Mutating a minibinder against a cyanobacterial DUF6883 protein

The target, a DUF6883 domain-containing protein from Cyanophyceae: MCGESRKHGSEWESGVVKPPSTPNNGNQAEISLQKLVGYCLNQEHSSGKHKARVFASVLGITTNNAEVLRELIQKAAIEGEVIQQDITDFGQQFKVDWTVPNTAGIELRTIWEITLTNSNPRLISAFLKL

The starting binder, a helical minibinder of 68 residues: GLLKFMDEKMDVAMKVLQGTGDEEEAERLVRELEEEIEISRGKRDMQDDIDFAESLIEAIRKVLAANQ

Structure prediction before any mutation:
């Protein structure tokens, strides 16, 4: 049964359109402020600086207001669409896309991990898809 | 490599994305990013950077198409 309202991230089985799914345990997402300040928004980080530049230029988000990004990422963890996942012997990584409100369709991509010992998604990376 | 290329070209990329860049320069940037991405596919731990670079290419292509 369960073909009807398959998941509440709505989903599924006909072969033509899969319903979207949202992250499992998204309301328990672990979003480290140190990850945001030290990597995603850090304009001195060797690879993160390019992501940080886009956050600053497009949304005005820097290390000085990192809490704004944390709130957006939390919403993405609850409402965003899981677009890819990879399962390993040690757990799972997955990507989420979420449209940032009050923009012209800019999406926030976040990358998460779930381990065998912690079922809460833990943020690995975030950047804006323009 | 990809990260060094982006260090050198992000100013150009941002101007293109803001609509103030030169079209030929944008097309060249896309081609060069694609080349750097393909080189990086053989290296470990580059997938997150490749994903970002691919999103940048897609964004630049949207701008180019909108200007046609």
């Amino acid at each position: 049964m369960c073909g009807e309202s398959r998941k509440h991230g709505s989903e599924w089985e006909s072969g033509v359109v899969k319903p979207p799914s949202t992250p499992n345990n998204g309301n328990q997402a672990e979003i480290s402020l140190q990850k945001l300040v030290g990597y995603c928004l850090n304009q001195e980080h060797s690879s993160g600086k390019h992501k940080a530049r886009v956050f600053a230029s497009v949304l005005g988000i820097t290390t000085n207001n990192a809490e704004v990004l944390r709130e957006l990422i939390q919403k993405a963890a609850i409402e965003g669409e899981v677009i890819q996942q990879d399962i390993t012997d040690f757990g799972q990584q997955f990507k989420v896309d979420w449209t940032v409100p009050n923009t012209a369709g800019i999406e926030l991509r976040t990358i998460w991990e779930i381990t065998l010992t912690n079922s809460n998604p833990r943020l690995i990376s975030a950047f804006l898809k323009l | 490599g990809l990260l060094k290329f982006m260090d050198e070209k992000m100013d150009v990329a941002m101007k293109v994305l803001q609509g103030t860049g030169d079209e030929e320069e944008a097309e060249r940037l896309v081609r060069e990013l694609e080349e750097e991405i393909e080189i990086s596919r053989g290296k470990r731990d580059m997938q997150d950077d490749i994903d970002f670079a691919e999103s940048l290419i897609e964004a630049i292509r949207k701008v180019l198409a909108a200007n046609q």

The site was rich in positive charge. The target's helices presented Y39, S47, K49, H50, K51, R53, V54 and S57, its strands supplied K95, R109, I111, S125 and F127 through K129, and L130 lay at the chain's end. The binder met this surface with its first and third helices. All structures and effects on binding described here were predicted by a model, and experiments might tell a different story. Each design was built on the current lead, initially the starting binder, and compared with it. Mutations always refer to the binder.

Design 1 combined D11E, D49G and A59P. D11 and D49 had formed salt bridges with target R53 and K51, respectively, and A59 had rested against target L130. Predicted affinity decreased sharply. E11 only grazed R53, G49 made no lasting contact, and binder M14 lost its packing on R53, although P59 still met L130. Besides the lost charge pairs, glycine and proline may have destabilized the third helix.

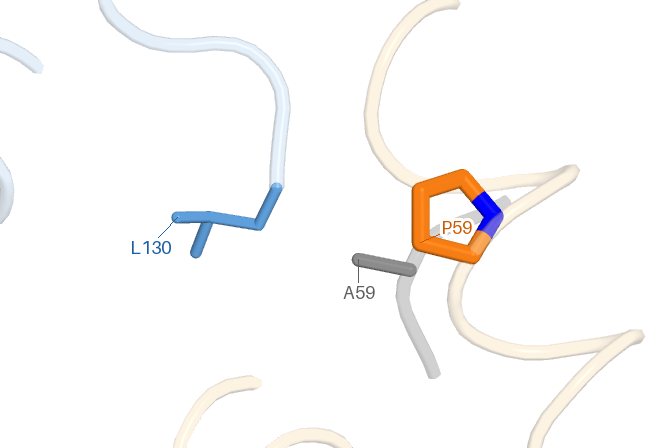
Binder mutation A59P beside target L130, with the old side chain in gray, the new one in orange and target residues in blue. Here and below, any dashes link polar atoms that lie close in one sampled model; only those that persist from model to model count as bonds in the text.

Design 2 paired D7M with D49S. In the first helix, D7 had made a salt bridge to target K49 and a hydrogen bond to target H50, while D49 had paired with target K51. The design ranked far lower, and the model could not place it reliably. Removing two carboxylates that faced lysines was a plausible cause.

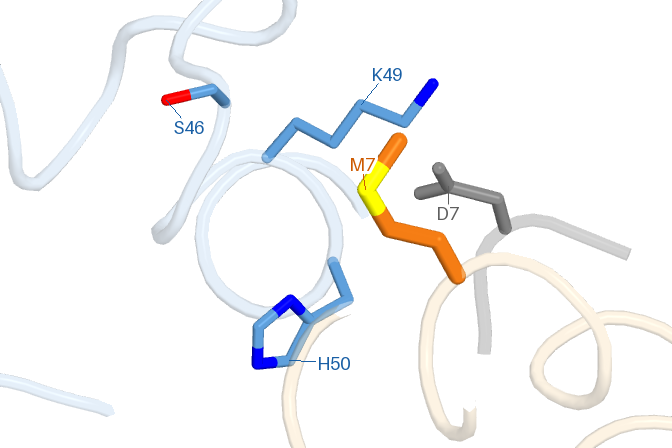
Binder mutation D7M with target S46, K49 and H50.

Design 3 introduced L33F and S55G. L33, in the second helix, had no regular contact with the target, and S55, in the third, only brushed target F127, L128 and K129. Predicted binding was improved, and this became the current lead. Neither new residue engaged the target steadily. Glycine may have let the helix sit closer, or phenylalanine may have filled out the binder's own packing, but the contacts did not settle it.

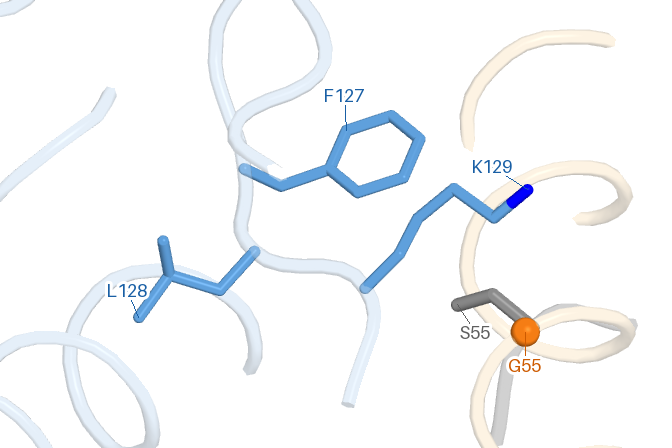
Binder mutation S55G with target F127, L128 and K129.

Design 4 changed the first helix with L3G, D11E and Q18Y. L3 had packed against target S47, D11 had paired with target R53, and Q18 had just reached target S57. This was a poorer predicted binder. Y18 lay against S57 and hydrogen-bonded to its backbone, and binder D48 gained contacts with target K95 and F127. However, G3 merely skimmed target H50, and E11 again missed the salt bridge, suggesting that aspartate's shorter reach suited R53 better.

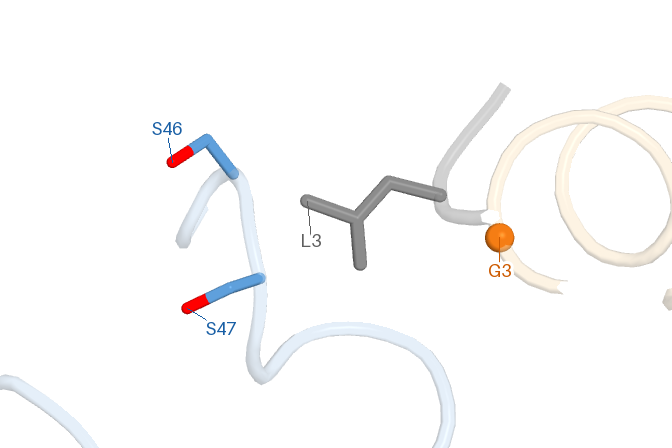
Binder mutation L3G with target S46 and S47.

Design 5 carried M10L, M14Y and K62Y. M10 and M14 had lain against target H50 and R53, respectively, and K62 had lightly touched target L130. The mutations were predicted to weaken binding greatly, and no dependable pose emerged. Methionine is flexible and unbranched, so leucine or tyrosine may have fitted less easily, though no single mutation could be blamed.

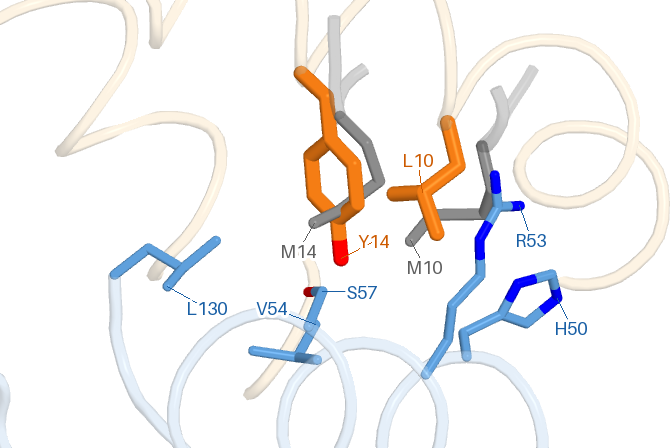
Binder mutations M14Y and M10L with target H50, R53, V54, S57 and L130.

Design 6 joined D7L to A59K, replacing the aspartate that held target K49 and H50 and the alanine beside target L130. Predicted binding was greatly reduced, with the binder's position left uncertain. Leucine could supply neither of the aspartate's polar interactions, and a long, charged lysine may have been awkward where a methyl group had sufficed.

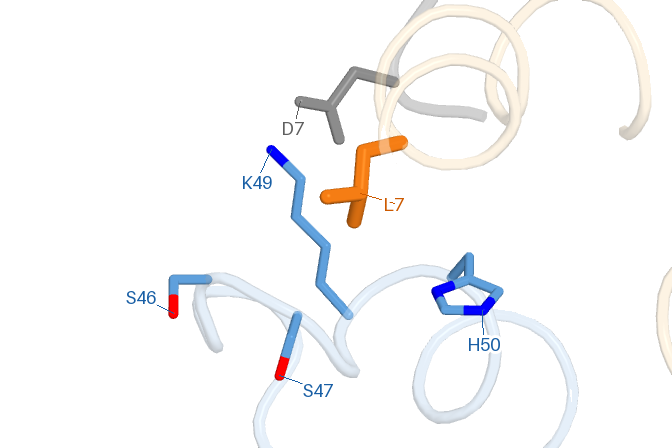
Binder mutation D7L with target S46, S47, K49 and H50.

Design 7 made the chemically modest mutations M6L, F52Y and K62R. M6 had packed on target H50, F52 had nestled among target H50, K51, V54 and F127, and K62 had grazed target L130. It ranked far below the current lead and had no trustworthy pose. One possibility was that the snug site around F52 could not accommodate tyrosine's hydroxyl, which is costly to bury without a partner.

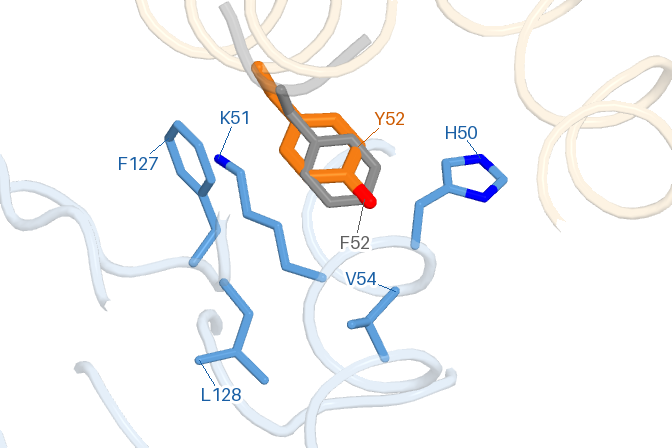
Binder mutation F52Y with target H50, K51, V54, F127 and L128.

Design 8 contained only Q18K, at a position on the rim of the interface that made glancing contact with target S57. Predicted affinity decreased. The lysine touched S57 just as lightly, so the contacts offered no explanation.

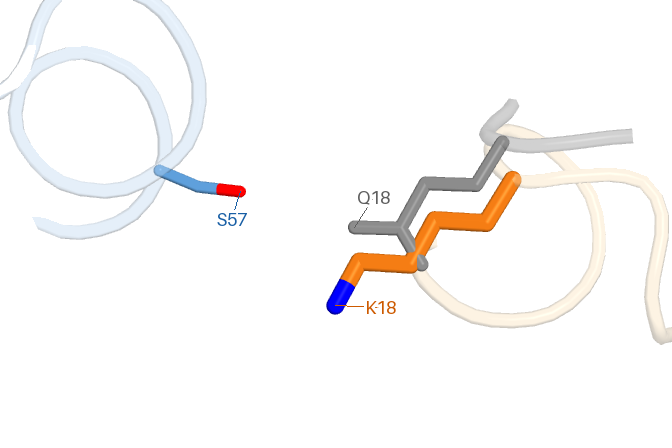
Binder mutation Q18K with target S57.

Design 9 brought together L3K, M14E and D49N. L3 had leaned on target S47 and M14 on target R53, while D49 had paired with target K51. The result was a much poorer predicted binder. Yet K3 kept its packing and hydrogen-bonded to S47, E14 kept its packing and formed a salt bridge with R53, and binder D7 added a backbone hydrogen bond with target H50. N49 bonded to the backbone of S47 instead of pairing with K51. The new polar contacts may not have repaid the loss of that charge pair and of two hydrophobic side chains.

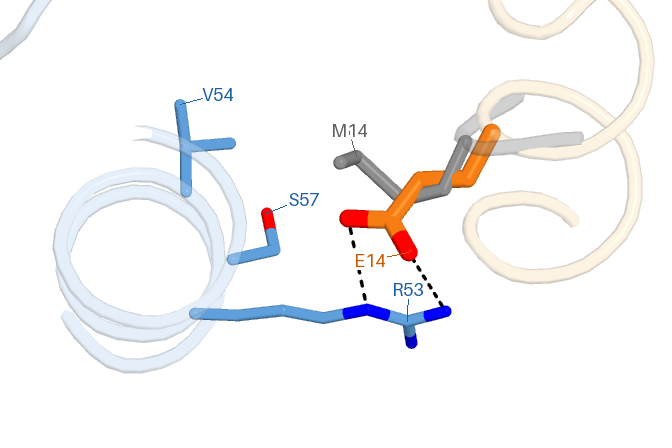
Binder mutation M14E with target R53, V54 and S57.

Design 10 made the single mutation D7S, at the residue linking target K49 and H50. It was predicted to weaken binding. Serine preserved the hydrogen bond to H50 but not the salt bridge to K49, which suggested that the charge itself mattered. Keeping that hydrogen bond may also have been why this design suffered less than those with methionine or leucine here, although both had additional mutations.

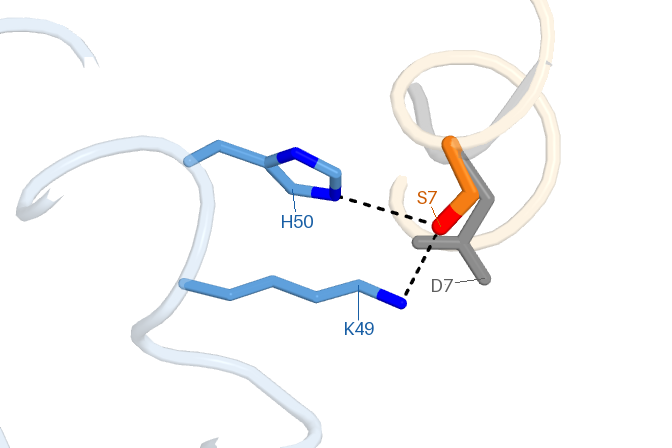
Binder mutation D7S with target K49 and H50.

Design 11 tried D45E, at a third-helix position with no sustained target contact. It ranked higher and took over as the current lead, retaining L33F and S55G. E45 did not engage the target either. Glutamate generally favors helices more than aspartate does, so it may have steadied the segment leading into binder D48, D49, D51 and F52.

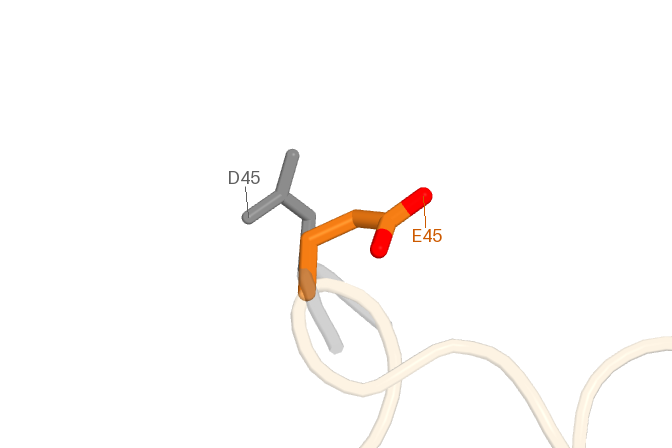
Binder mutation D45E, with no target residue near enough to draw.

Design 12 reversed a charge with E35R, in the second helix and away from the interface. Predicted binding was essentially unchanged, and the mutation was not kept. Arginine also stayed clear of the target, so the charge here seemed to matter little.

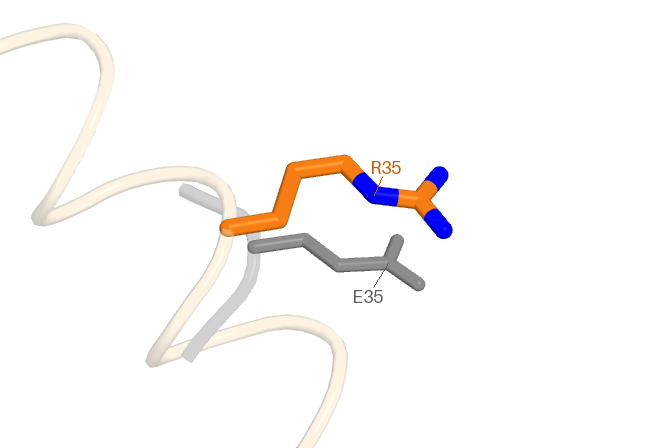
Binder mutation E35R, with no target residue close enough to show.

Design 13 combined M6Q and D48T. M6 had rested on target H50, and D48 had hydrogen-bonded to target Y39 and S125 while pairing with target K51. Predicted affinity fell. Q6 lost steady contact, and T48 packed on target I111 and F127 instead of maintaining the polar network. The first helix also rearranged its contacts: binder F5 met H50 and binder M14 moved from target R53 to V54, while binder L3 left target S47 and binder D7 lost its bond to H50. The new packing was apparently an inadequate substitute.

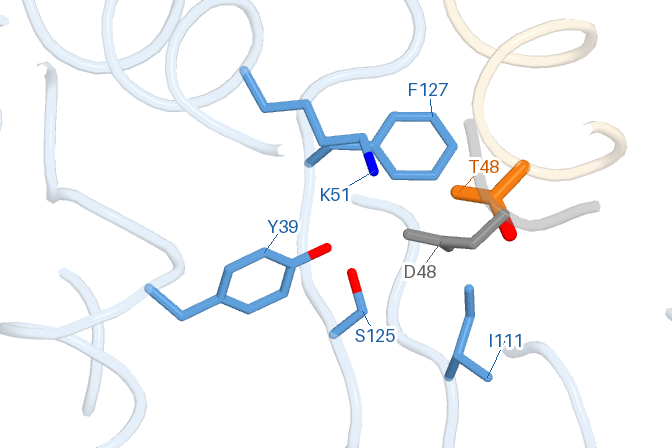
Binder mutation D48T with target Y39, K51, I111, S125 and F127.

Design 14 placed T20K in the loop after the first helix, where threonine had made no regular target contact. It ranked about level with the current lead, which stayed in place. The lysine found no target partner, consistent with a tolerant position outside the interface.

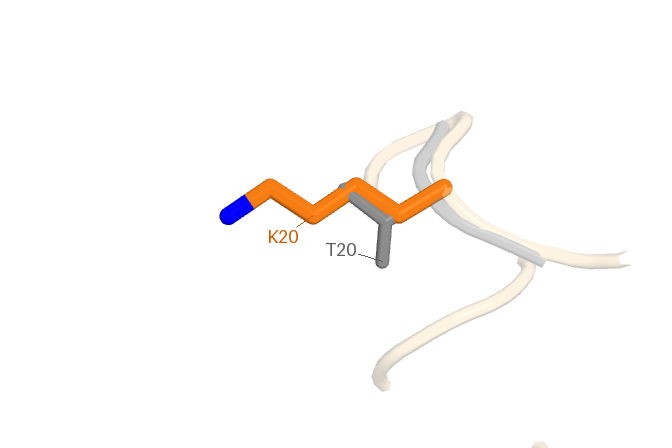
Binder mutation T20K, with no target residue within drawing range.

Design 15 contained D22S in that same loop, plus M46L and L64I in the third helix. None of the original residues had steadily touched the target. Predicted affinity hardly moved, and the mutations were not adopted. The replacements also stayed out of the interface, which probably explained the lack of effect.

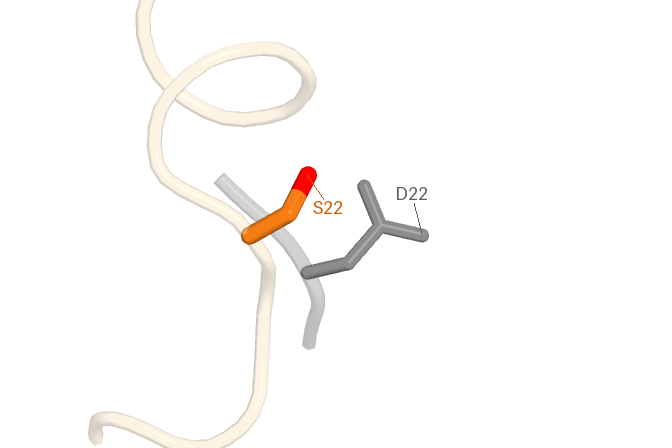
Binder mutation D22S, with no target residue near enough to show.

Design 16 altered the third helix with D48G, F52Y and L56S. D48 had bound target Y39, K51 and S125, F52 had sat among target H50, K51, V54 and F127, and L56 had no lasting target contact. Predicted binding was severely reduced, and the model found no convincing placement. Glycine removed a well-connected carboxylate, tyrosine again put a hydroxyl into a close-packed site, and serine may have loosened the binder's fold. Any of these could have contributed.

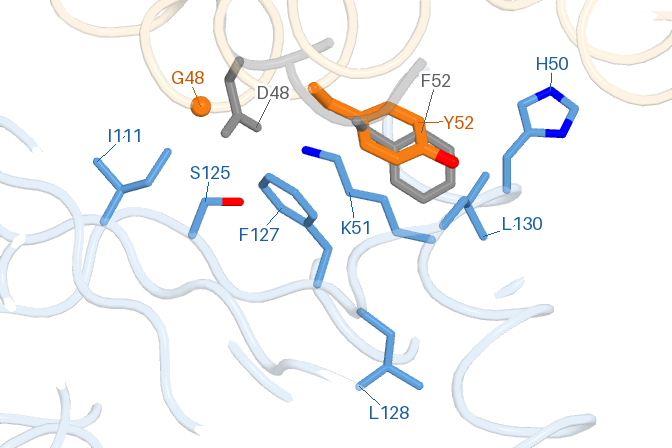
Binder mutations F52Y and D48G with target H50, K51, I111, S125, F127, L128 and L130.

Design 17 grouped L3A, M6T and D7E. L3 had packed on target S47 and M6 on target H50, while D7 had held target K49 and H50. It ranked much lower, and the binder shifted. A3 scarcely reached H50, T6 still packed on it, and E7 kept the K49 salt bridge without the H50 hydrogen bond. Binder R44 gained a salt bridge to target D86, and binder D48 picked up target K95 and F127, but binder D51 lost its K95 salt bridge and its packing on target R109 and F127. Changing side-chain lengths in one helix seemed to have disturbed the fit of the other.

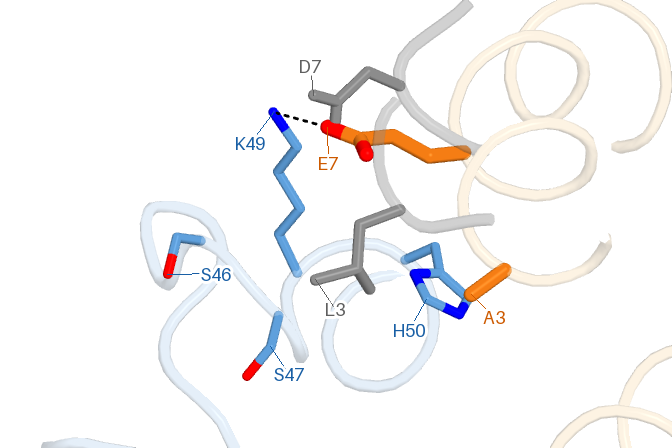
Binder mutations D7E and L3A with target S46, S47, K49 and H50.

Design 18 combined Q18K, Q47A and L64I, at positions with no steady target contact in the current lead. It was a better predicted binder and became the new lead. K18 brushed target S57, A47 and I64 made no regular contact, and binder M10 regained packing on target R53. Q18K alone had ranked lower on an earlier lead, and L64I had been part of a neutral design. Helix-favoring alanine at position 47 was therefore a plausible contributor, but it was never tested alone.

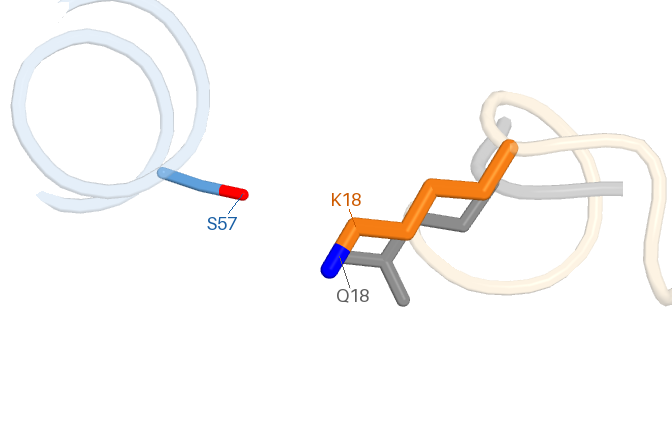
Binder mutation Q18K beside target S57.

Design 18 was the best overall, carrying Q18K, L33F, D45E, Q47A, S55G and L64I: GLLKFMDEKMDVAMKVLKGTGDEEEAERLVREFEEEIEISRGKREMADDIDFAEGLIEAIRKVIAANQ

It ranked far higher than the starting binder, and its interface was predicted with confidence. It retained the original contacts and added a salt bridge between binder E58 and target K129.

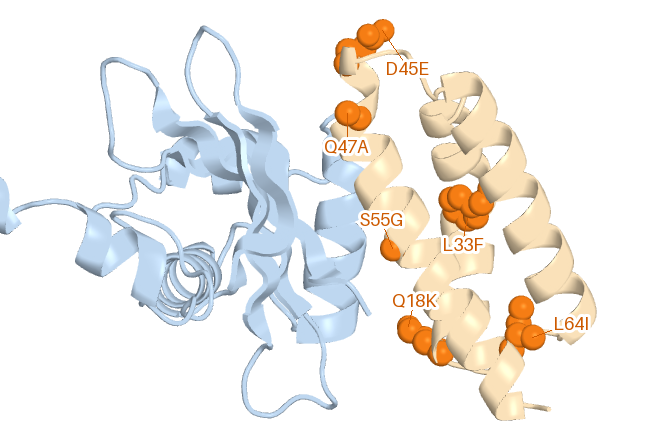
The final complex, with the target in pale blue, the binder in pale orange and side chains that differ from the start as orange spheres.

The predictions favor a binder that meets this basic surface with precisely placed aspartates: D7 for target K49 and H50, D11 for target R53, D48 for target Y39, K51 and S125, D49 for target K51, and D51 for target K95 and R109. The evidence is most direct for D7, since D11, D48 and D49 were changed only in combinations and D51 was never mutated. Around these charges, the predictions favor hydrophobic packing, with binder F52 among target H50, K51, V54 and F127, binder L3 on target S47, binder M6, M10 and M14 along target H50 and R53, and a small A59 beside target L130.

They argue against neutralizing the aspartates, lengthening D7 or D11 to glutamate, putting tyrosine at binder position 52, or placing proline or lysine at position 59, although most of these were judged alongside other mutations. Predicted gains came from preserving the interface and adjusting residues at its edge or outside it.